A glutamate at the end of a helix stands out on this face of the Anaeromyxobacter response regulator receiver protein, beside a hydrophobic patch and a proline-rich N-terminal segment. The binder is a nanobody, and both chains are numbered sequentially. All structures and binding effects are computed, not measured.

Target sequence: MQTAPPPPSVLLLAHPTPASEDLFADLARREDLCLLRVATAAAANRTIDEMPVALVVTCPEVPVAAVESVLSHLERARPGTPVLAVRPRQPPEPAGWGERGVAVLRLPLLAGVLSRSIDVVLGMKRLG

Starting nanobody: QVQLQESGGGLVQPGGSLRLSCAASGFTFSKSFMSWVRQAPGEGREWVSSISGSGSYKFYAKSVKGRFTIARDNVKNTLYLLMDSLKSDDTAVYYCAKVSPGTNRDYDSWGQGTQVTVSS

In silico complex, binder last:
Amino acid sequence: MQTAPPPPSVLLLAHPTPASEDLFADLARREDLCLLRVATAAAANRTIDEMPVALVVTCPEVPVAAVESVLSHLERARPGTPVLAVRPRQPPEPAGWGERGVAVLRLPLLAGVLSRSIDVVLGMKRLG
Amino acid sequence: QVQLQESGGGLVQPGGSLRLSCAASGFTFSKSFMSWVRQAPGEGREWVSSISGSGSYKFYAKSVKGRFTIARDNVKNTLYLLMDSLKSDDTAVYYCAKVSPGTNRDYDSWGQGTQVTVSS
């Protein structure tokens, strides 16, 4: 049966900085995603409870504690939901994130890397 | 026994407005992610808009953004689509659909549809 599902919802956890605005603007141009932006782990966790979030993306300025809060919440509420964490080179994240479904992208990012990583994590096929 | 019944479709001139309604029963409407999907003659189904259970999050296809408004009334268990600035390209059967909570990518229930025809 043909369906027309809504585009997957991507939840961006980001403080309002120029760098995060650039990430948001690039992602917001995608017509094949429903992009949501929240500034705190608490807001992220409320959004996860209210709607079907397919992927959480965290921006580099987000502290490890906030990412951990979201991971713990996802493990209880929506097991198997992937997280894509964009992180600075230092400090390293805690051990074990990979086993918990977190893929890490290190700054600096080449053009298109974030979009392609999202496609891979969501199993989407795109040109380019 | 999920039931979804659309109404409010009709014939309208370009630039006109319509309000579609979808009466819902047989499930916890206020906790369900809901969509409007349309199908033009001879084409596949096209996602139009979605709304979260509380109504706090609303999403629109680019083709309708700024012209259509999705809304819900969780007391009356009714989903709405307010359509303004209608164009001939909006001619389609409009369906109310319930998104499956487990997959986020499927619909588990559909209405029968309501016809919208935009004709000069």
């Amino acid at each position: 049966m043909q369906t027309a599902p809504p585009p997957p919802s991507v939840l961006l956890l980001a403080h309002p900085t120029p760098a995060s605005e650039d990430l948001f603007a690039d992602l917001a141009r995608r017509e094949d995603l429903c992009l949501l932006r929240v500034a705190t782990a608490a807001a992220a966790n409320r959004t996860i409870d209210e709607m079907p979030v397919a992927l959480v993306v965290t921006c580099p300025e987000v502290p490890v504690a906030a990412v951990e809060s979201v991971l713990s919440h996802l493990e209880r509420a929506r097991p198997g939901t992937p997280v894509l964490a964009v992180r600075p080179r230092q400090p390293p994240e805690p051990a074990g994130w990979g086993e918990r479904g977190v893929a890490v992208l290190r700054l600096p990012l080449l053009a298109g890397v974030l979009s392609r990583s999202i496609d891979v994590v969501l199993g989407m096929k795109r040109l380019g | 026994q999920v039931q979804l019944q659309e109404s409010g479709g009709g014939l309208v001139q370009p630039g006109g407005s319509l309000r579609l309604s979808c009466a819902a029963s047989g499930f916890t409407f206020s906790k369900s992610f809901m969509s409007w999907v349309r199908q033009a003659p001879g084409e596949g189904r096209e996602w139009v808009s979605s709304i979260s259970g509380s109504g706090s999050y609303k999403f629109y296809a680019k083709s309708v953004k700024g012209r259509f408004t999705i809304a819900r009334d969780n007391v009356k268990n009714t989903l709405y689509l307010l359509m303004d600035s209608l164009k001939s390209d909006d001619t389609a059967v409009y369906y109310c659909a319930k998104v499956s909570p487990g997959t986020n990518r499927d619909y588990d229930s559909w209405g029968q549809g309501t016809q919208v025809t935009v004709s000069s």

In the starting design, CDR2 residues S52 and S54 hydrogen-bond to that glutamate, target E50. Binder Y57 and F59 cover the patch around target C34, L36 and M51, while binder F33, W47 and Y107 lie against target prolines.

The S50V/F59S/V99Y design scores far below the start. It cannot be placed reliably on the target, so its contacts are unknown. Serine at 59 lacks the ring that covered target C34, L36 and M51, a plausible but unisolated cause.

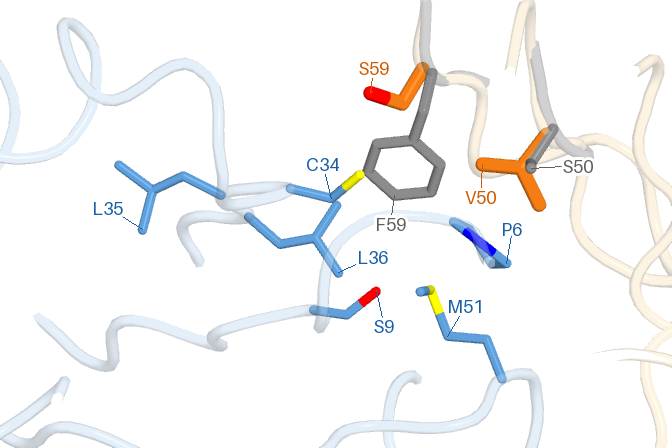
F59S and S50V, laid onto the starting pose near target P6, C34, L36 and M51, with old side chains gray, new ones orange and target residues blue. Dashes in these pictures mark polar contacts in a single prediction; only those that persist from model to model count as bonds in the text.

F33L/F59W/N104L is also predicted to bind much more weakly than the start, again without a dependable pose. Leucine removes the binder ring beside target P6, M51 and P52, and tryptophan may be too bulky for the space F59 fills.

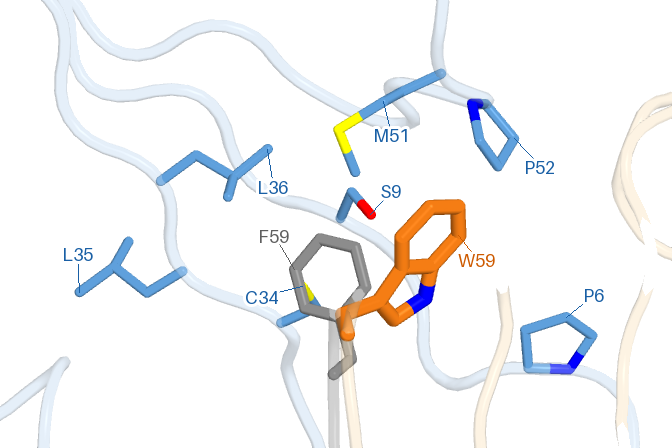
F59W beside target C34, L36 and M51.

G53K/S56T/N104D is predicted to boost binding and becomes the current lead. Where glycine only grazed target E50, K53 rests against it, pairs with its backbone and hydrogen-bonds to the backbone of target D49. Binder D104 stays on target P52 and adds a hydrogen bond to the S9 backbone, while position 56 remains peripheral. The new bonds at either site could account for the gain.

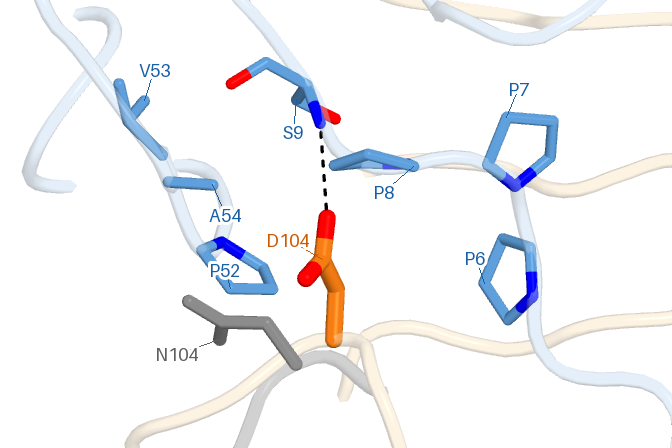
N104D near target S9, P52 and A54.

With S50Y/D106M/Y107I, predicted binding diminishes sharply. Binder Y107 lay along target T3 to P6 and hydrogen-bonded to the A4 backbone, whereas isoleucine reaches only P5. Binder M106 makes no lasting contact, and K53 loses its backbone pairing. The new Y50 touches target P6, C34 and M51 and bonds to P7 and S9, apparently without making up for these losses.

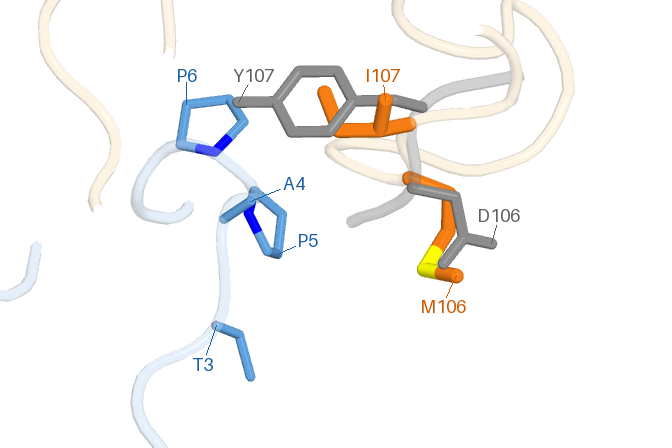
Y107I and D106M along target T3 to P6.

F33Y/T56S/Y57H scores above the current lead and replaces it. Binder Y33 touches target P6 as well as M51 and P52, and the restored S56 hydrogen-bonds to target E50, whose carboxylate suits hydroxyl donors. The smaller H57 stays against target L36, T47 and M51 but gives up the E50 contact and the bond to T47. It may thereby leave room for S56.

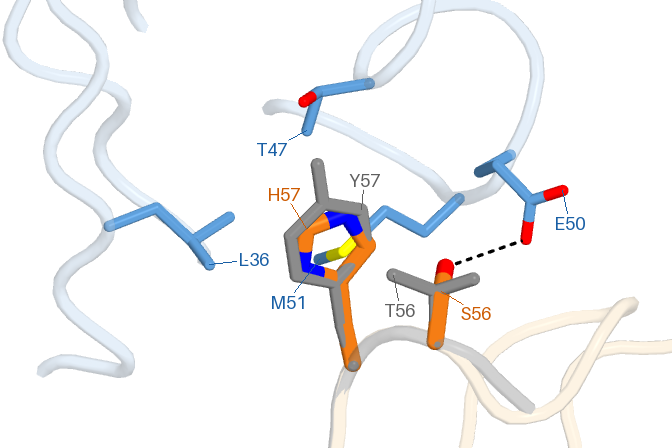
Y57H and T56S with target L36, T47, E50 and M51.

K53G/H57Y/V99L is predicted to bind more weakly than the current lead. Glycine forfeits the bonds to the backbone of target D49 and E50. Binder Y57 regains its bond to target T47, but S56 loses its own to E50. Because L99 touches target P6 just as valine did, the CDR2 substitutions are the likelier cause.

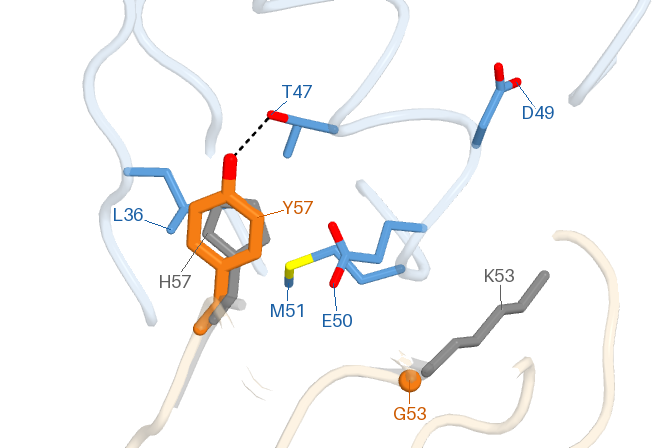
H57Y and K53G near target T47, D49, E50 and M51.

For G55H/F59E, the prediction is a large loss of binding, with no trustworthy placement. Binder G55 hardly met the target, whereas F59 covered its hydrophobic patch, where burying a carboxylate would probably be costly.

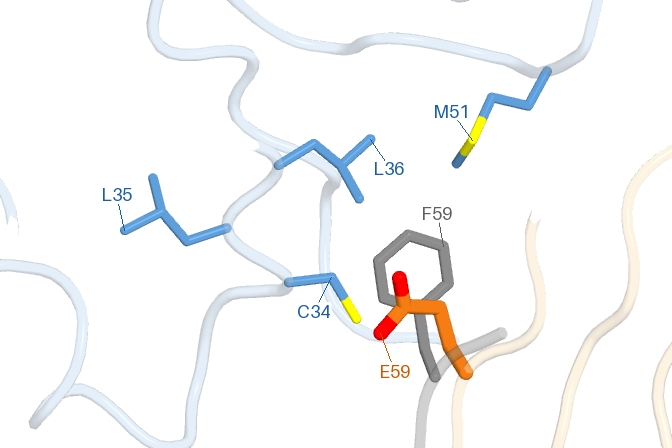
F59E facing target C34, L36 and M51.

S56T/H57T/V99Y scores level with the current lead, which is kept. Binder T56 loses the bond to target E50, T57 retains target L36 and M51 but not T47, and Y99 still meets target P6. Binder W47 and Y107 lose some hold on the N-terminal segment. This is perhaps offset by binder R45 reaching target T3 and binder D104 bonding to target S9.

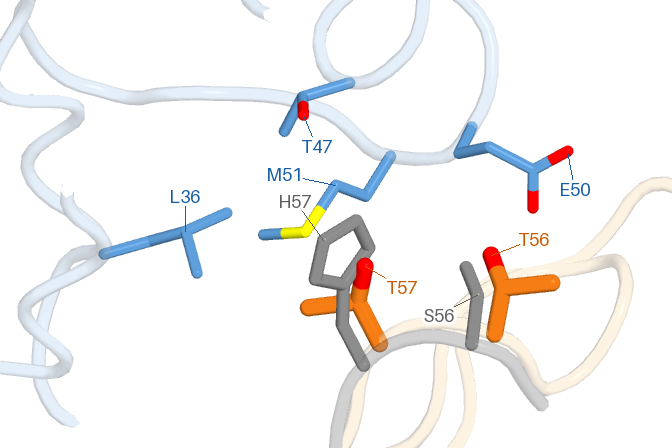
H57T and S56T beside target L36, T47, E50 and M51.

S56R/F59I/Y107V is predicted to diminish binding greatly. Arginine gives up the bond to target E50 and brings a positive charge near target R46. Binder I59 keeps only C34 of the target patch, and V107 has no stable contact. The branched aliphatic side chains seem unable to span the surfaces that the rings covered.

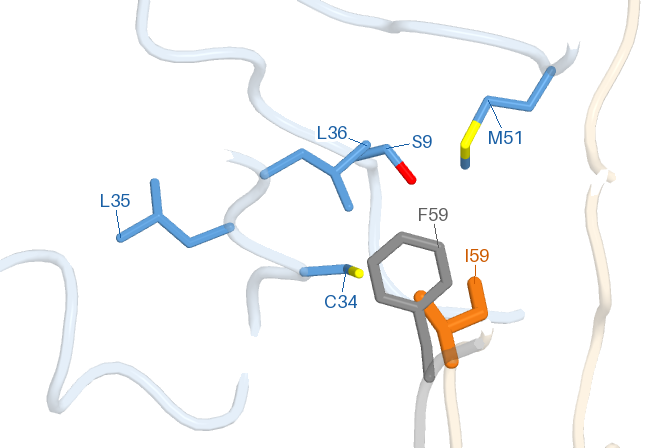
F59I with target C34, L36 and M51.

G55K/H57L/D106L scores far below the current lead and yields no reliable structure of the complex. Of the replaced binder residues, only H57 had substantial contacts, with target L36, T47 and M51. These contacts do not explain a drop this large.

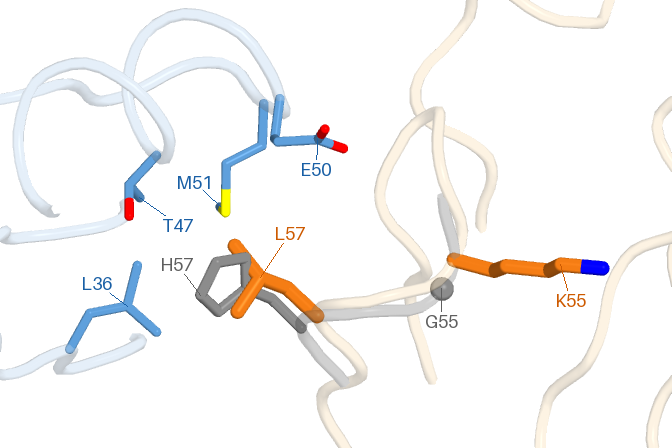
H57L and G55K near target L36, T47, E50 and M51.

V99L/D104T is predicted to bind more tightly and is carried forward as the current lead. The longer leucine bridges target P6 and P52, where valine met only P6. Threonine trades a salt bridge with target R78 for contact with A54, while staying on P52. Broader nonpolar contact around this target loop may be worth more than the charge pair.

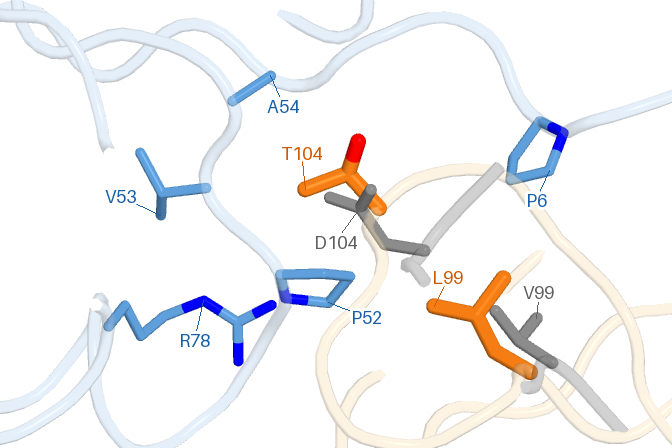
D104T and V99L among target P6, P52, A54 and R78.

Y33M/S52A/T103Q scores far below the new lead. Alanine touches target M51 but has no hydroxyl to offer E50, and binder K53 loses its backbone pairing. Binder M33 and L99 both lose target P52, T104 leaves target A54, and Q103 remains marginal. Both the polar and the nonpolar losses may contribute.

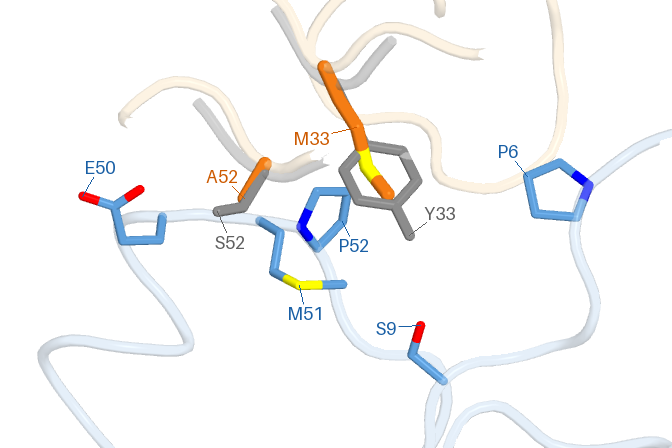
Y33M and S52A beside target E50, M51 and P52.

Predicted binding is weaker with S56K/T103W/Y107L. Binder L107 still contacts target P5 and P6 but loses the bond to the A4 backbone, and K56 no longer bonds to target E50. Binder W103 settles against target P52 and R78, while its neighbor T104 comes away from P52 and A54, so the added ring may merely displace existing contacts.

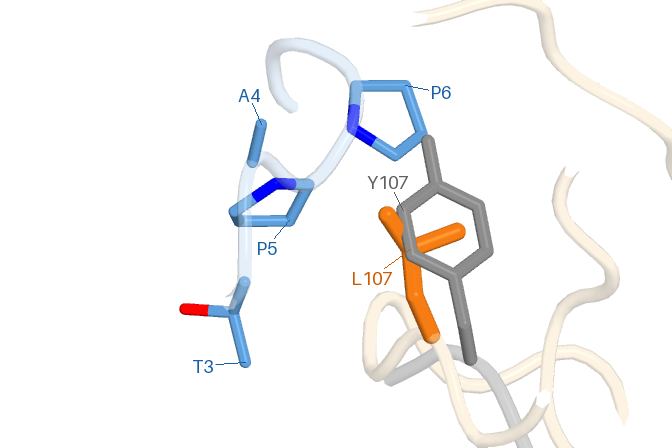
Y107L along target T3 to P6.

S54T/F59T/T103L is predicted to bind far more weakly than the current lead. Binder T54 preserves the bonds to target E50, but T59 holds only target C34, losing L36 and M51. Binder L103 reaches target G80 as T104 loses target P52 and A54. The uncovered patch is a likely cause, consistent with the other substitutions at 59.

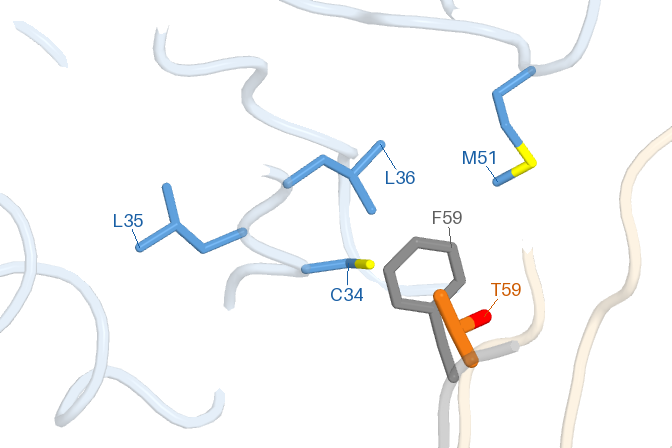
F59T facing target C34, L36 and M51.

S54D/F59W/G102V scores far below the current lead, and its position on the target is uncertain. Aspartate would put a negative charge where a hydroxyl bonded to target E50, and tryptophan may again crowd the patch. Binder G102 had only skimmed target R78.

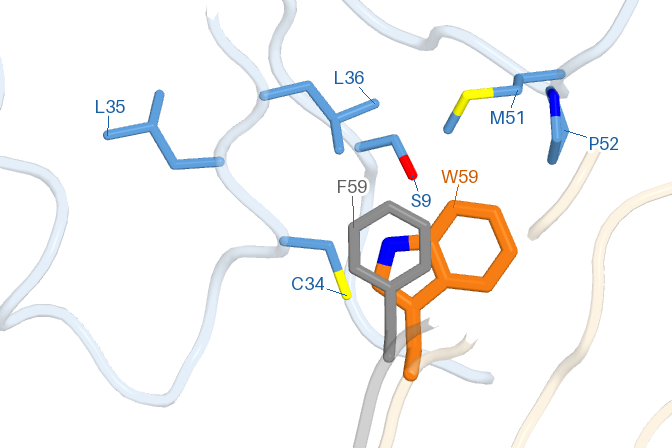
F59W near target C34, L36, M51 and P52.

K53S/G102M/R105K leaves predicted binding essentially unchanged, and the current lead stands. Binder S53 loses the bond to target D49 but keeps the backbone pairing with E50 and adds another bond to that backbone, suggesting that lysine's charge is dispensable. Binder positions 102 and 105 remain at the fringe.

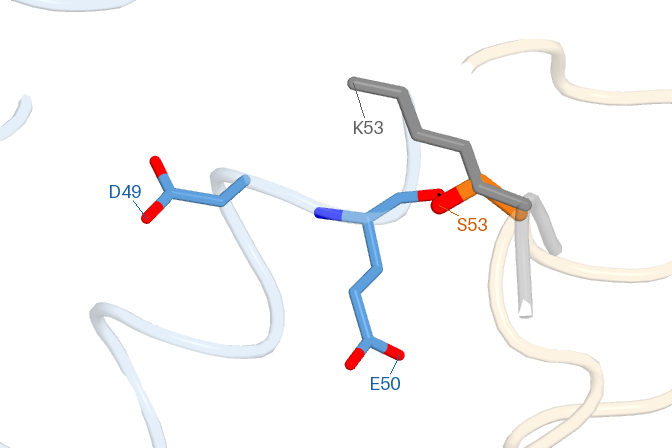
K53S beside target D49 and E50.

The best design overall is the lead established by V99L/D104T. It differs from the start by F33Y/G53K/Y57H/V99L/N104T, scores far above it and has a confidently predicted interface.

Final nanobody: QVQLQESGGGLVQPGGSLRLSCAASGFTFSKSYMSWVRQAPGEGREWVSSISKSGSHKFYAKSVKGRFTIARDNVKNTLYLLMDSLKSDDTAVYYCAKLSPGTTRDYDSWGQGTQVTVSS

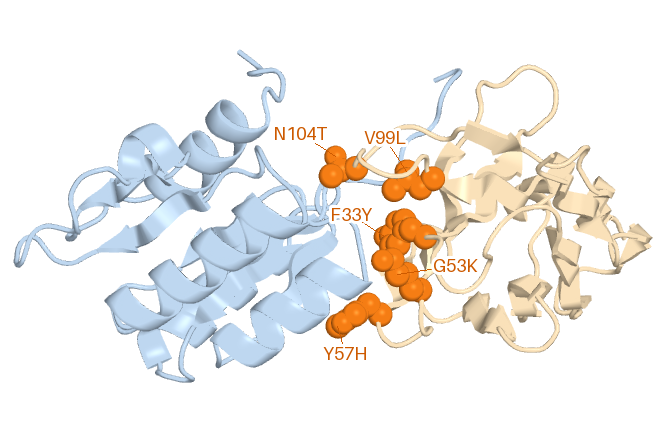
The final complex, with the target pale blue, the binder pale orange and side chains that differ from the start as orange spheres.

Against this target, the predictions favor a binder that surrounds target E50 with small hydrogen-bond donors: serines at 52, 54 and 56, with lysine or serine at 53 engaging the target backbone. They favor phenylalanine at 59 over target C34, L36 and M51, with histidine nearby at 57. Tyrosine at 107 supplies a ring for target P5 and P6 and a hydrogen bond to A4. Binder Y33, L99 and T104 enclose target P52, while framework W47 lies against target P6, P7 and C34, and K62 forms a salt bridge with target E31.

Because the substitutions come in groups, these assignments are inferences. The clearest pattern is that every design replacing binder F59 or Y107 scores below its lead. The predictions also argue against losing the hydroxyl at 52, placing an acid at 54, putting long basic residues at 56 or enlarging G55.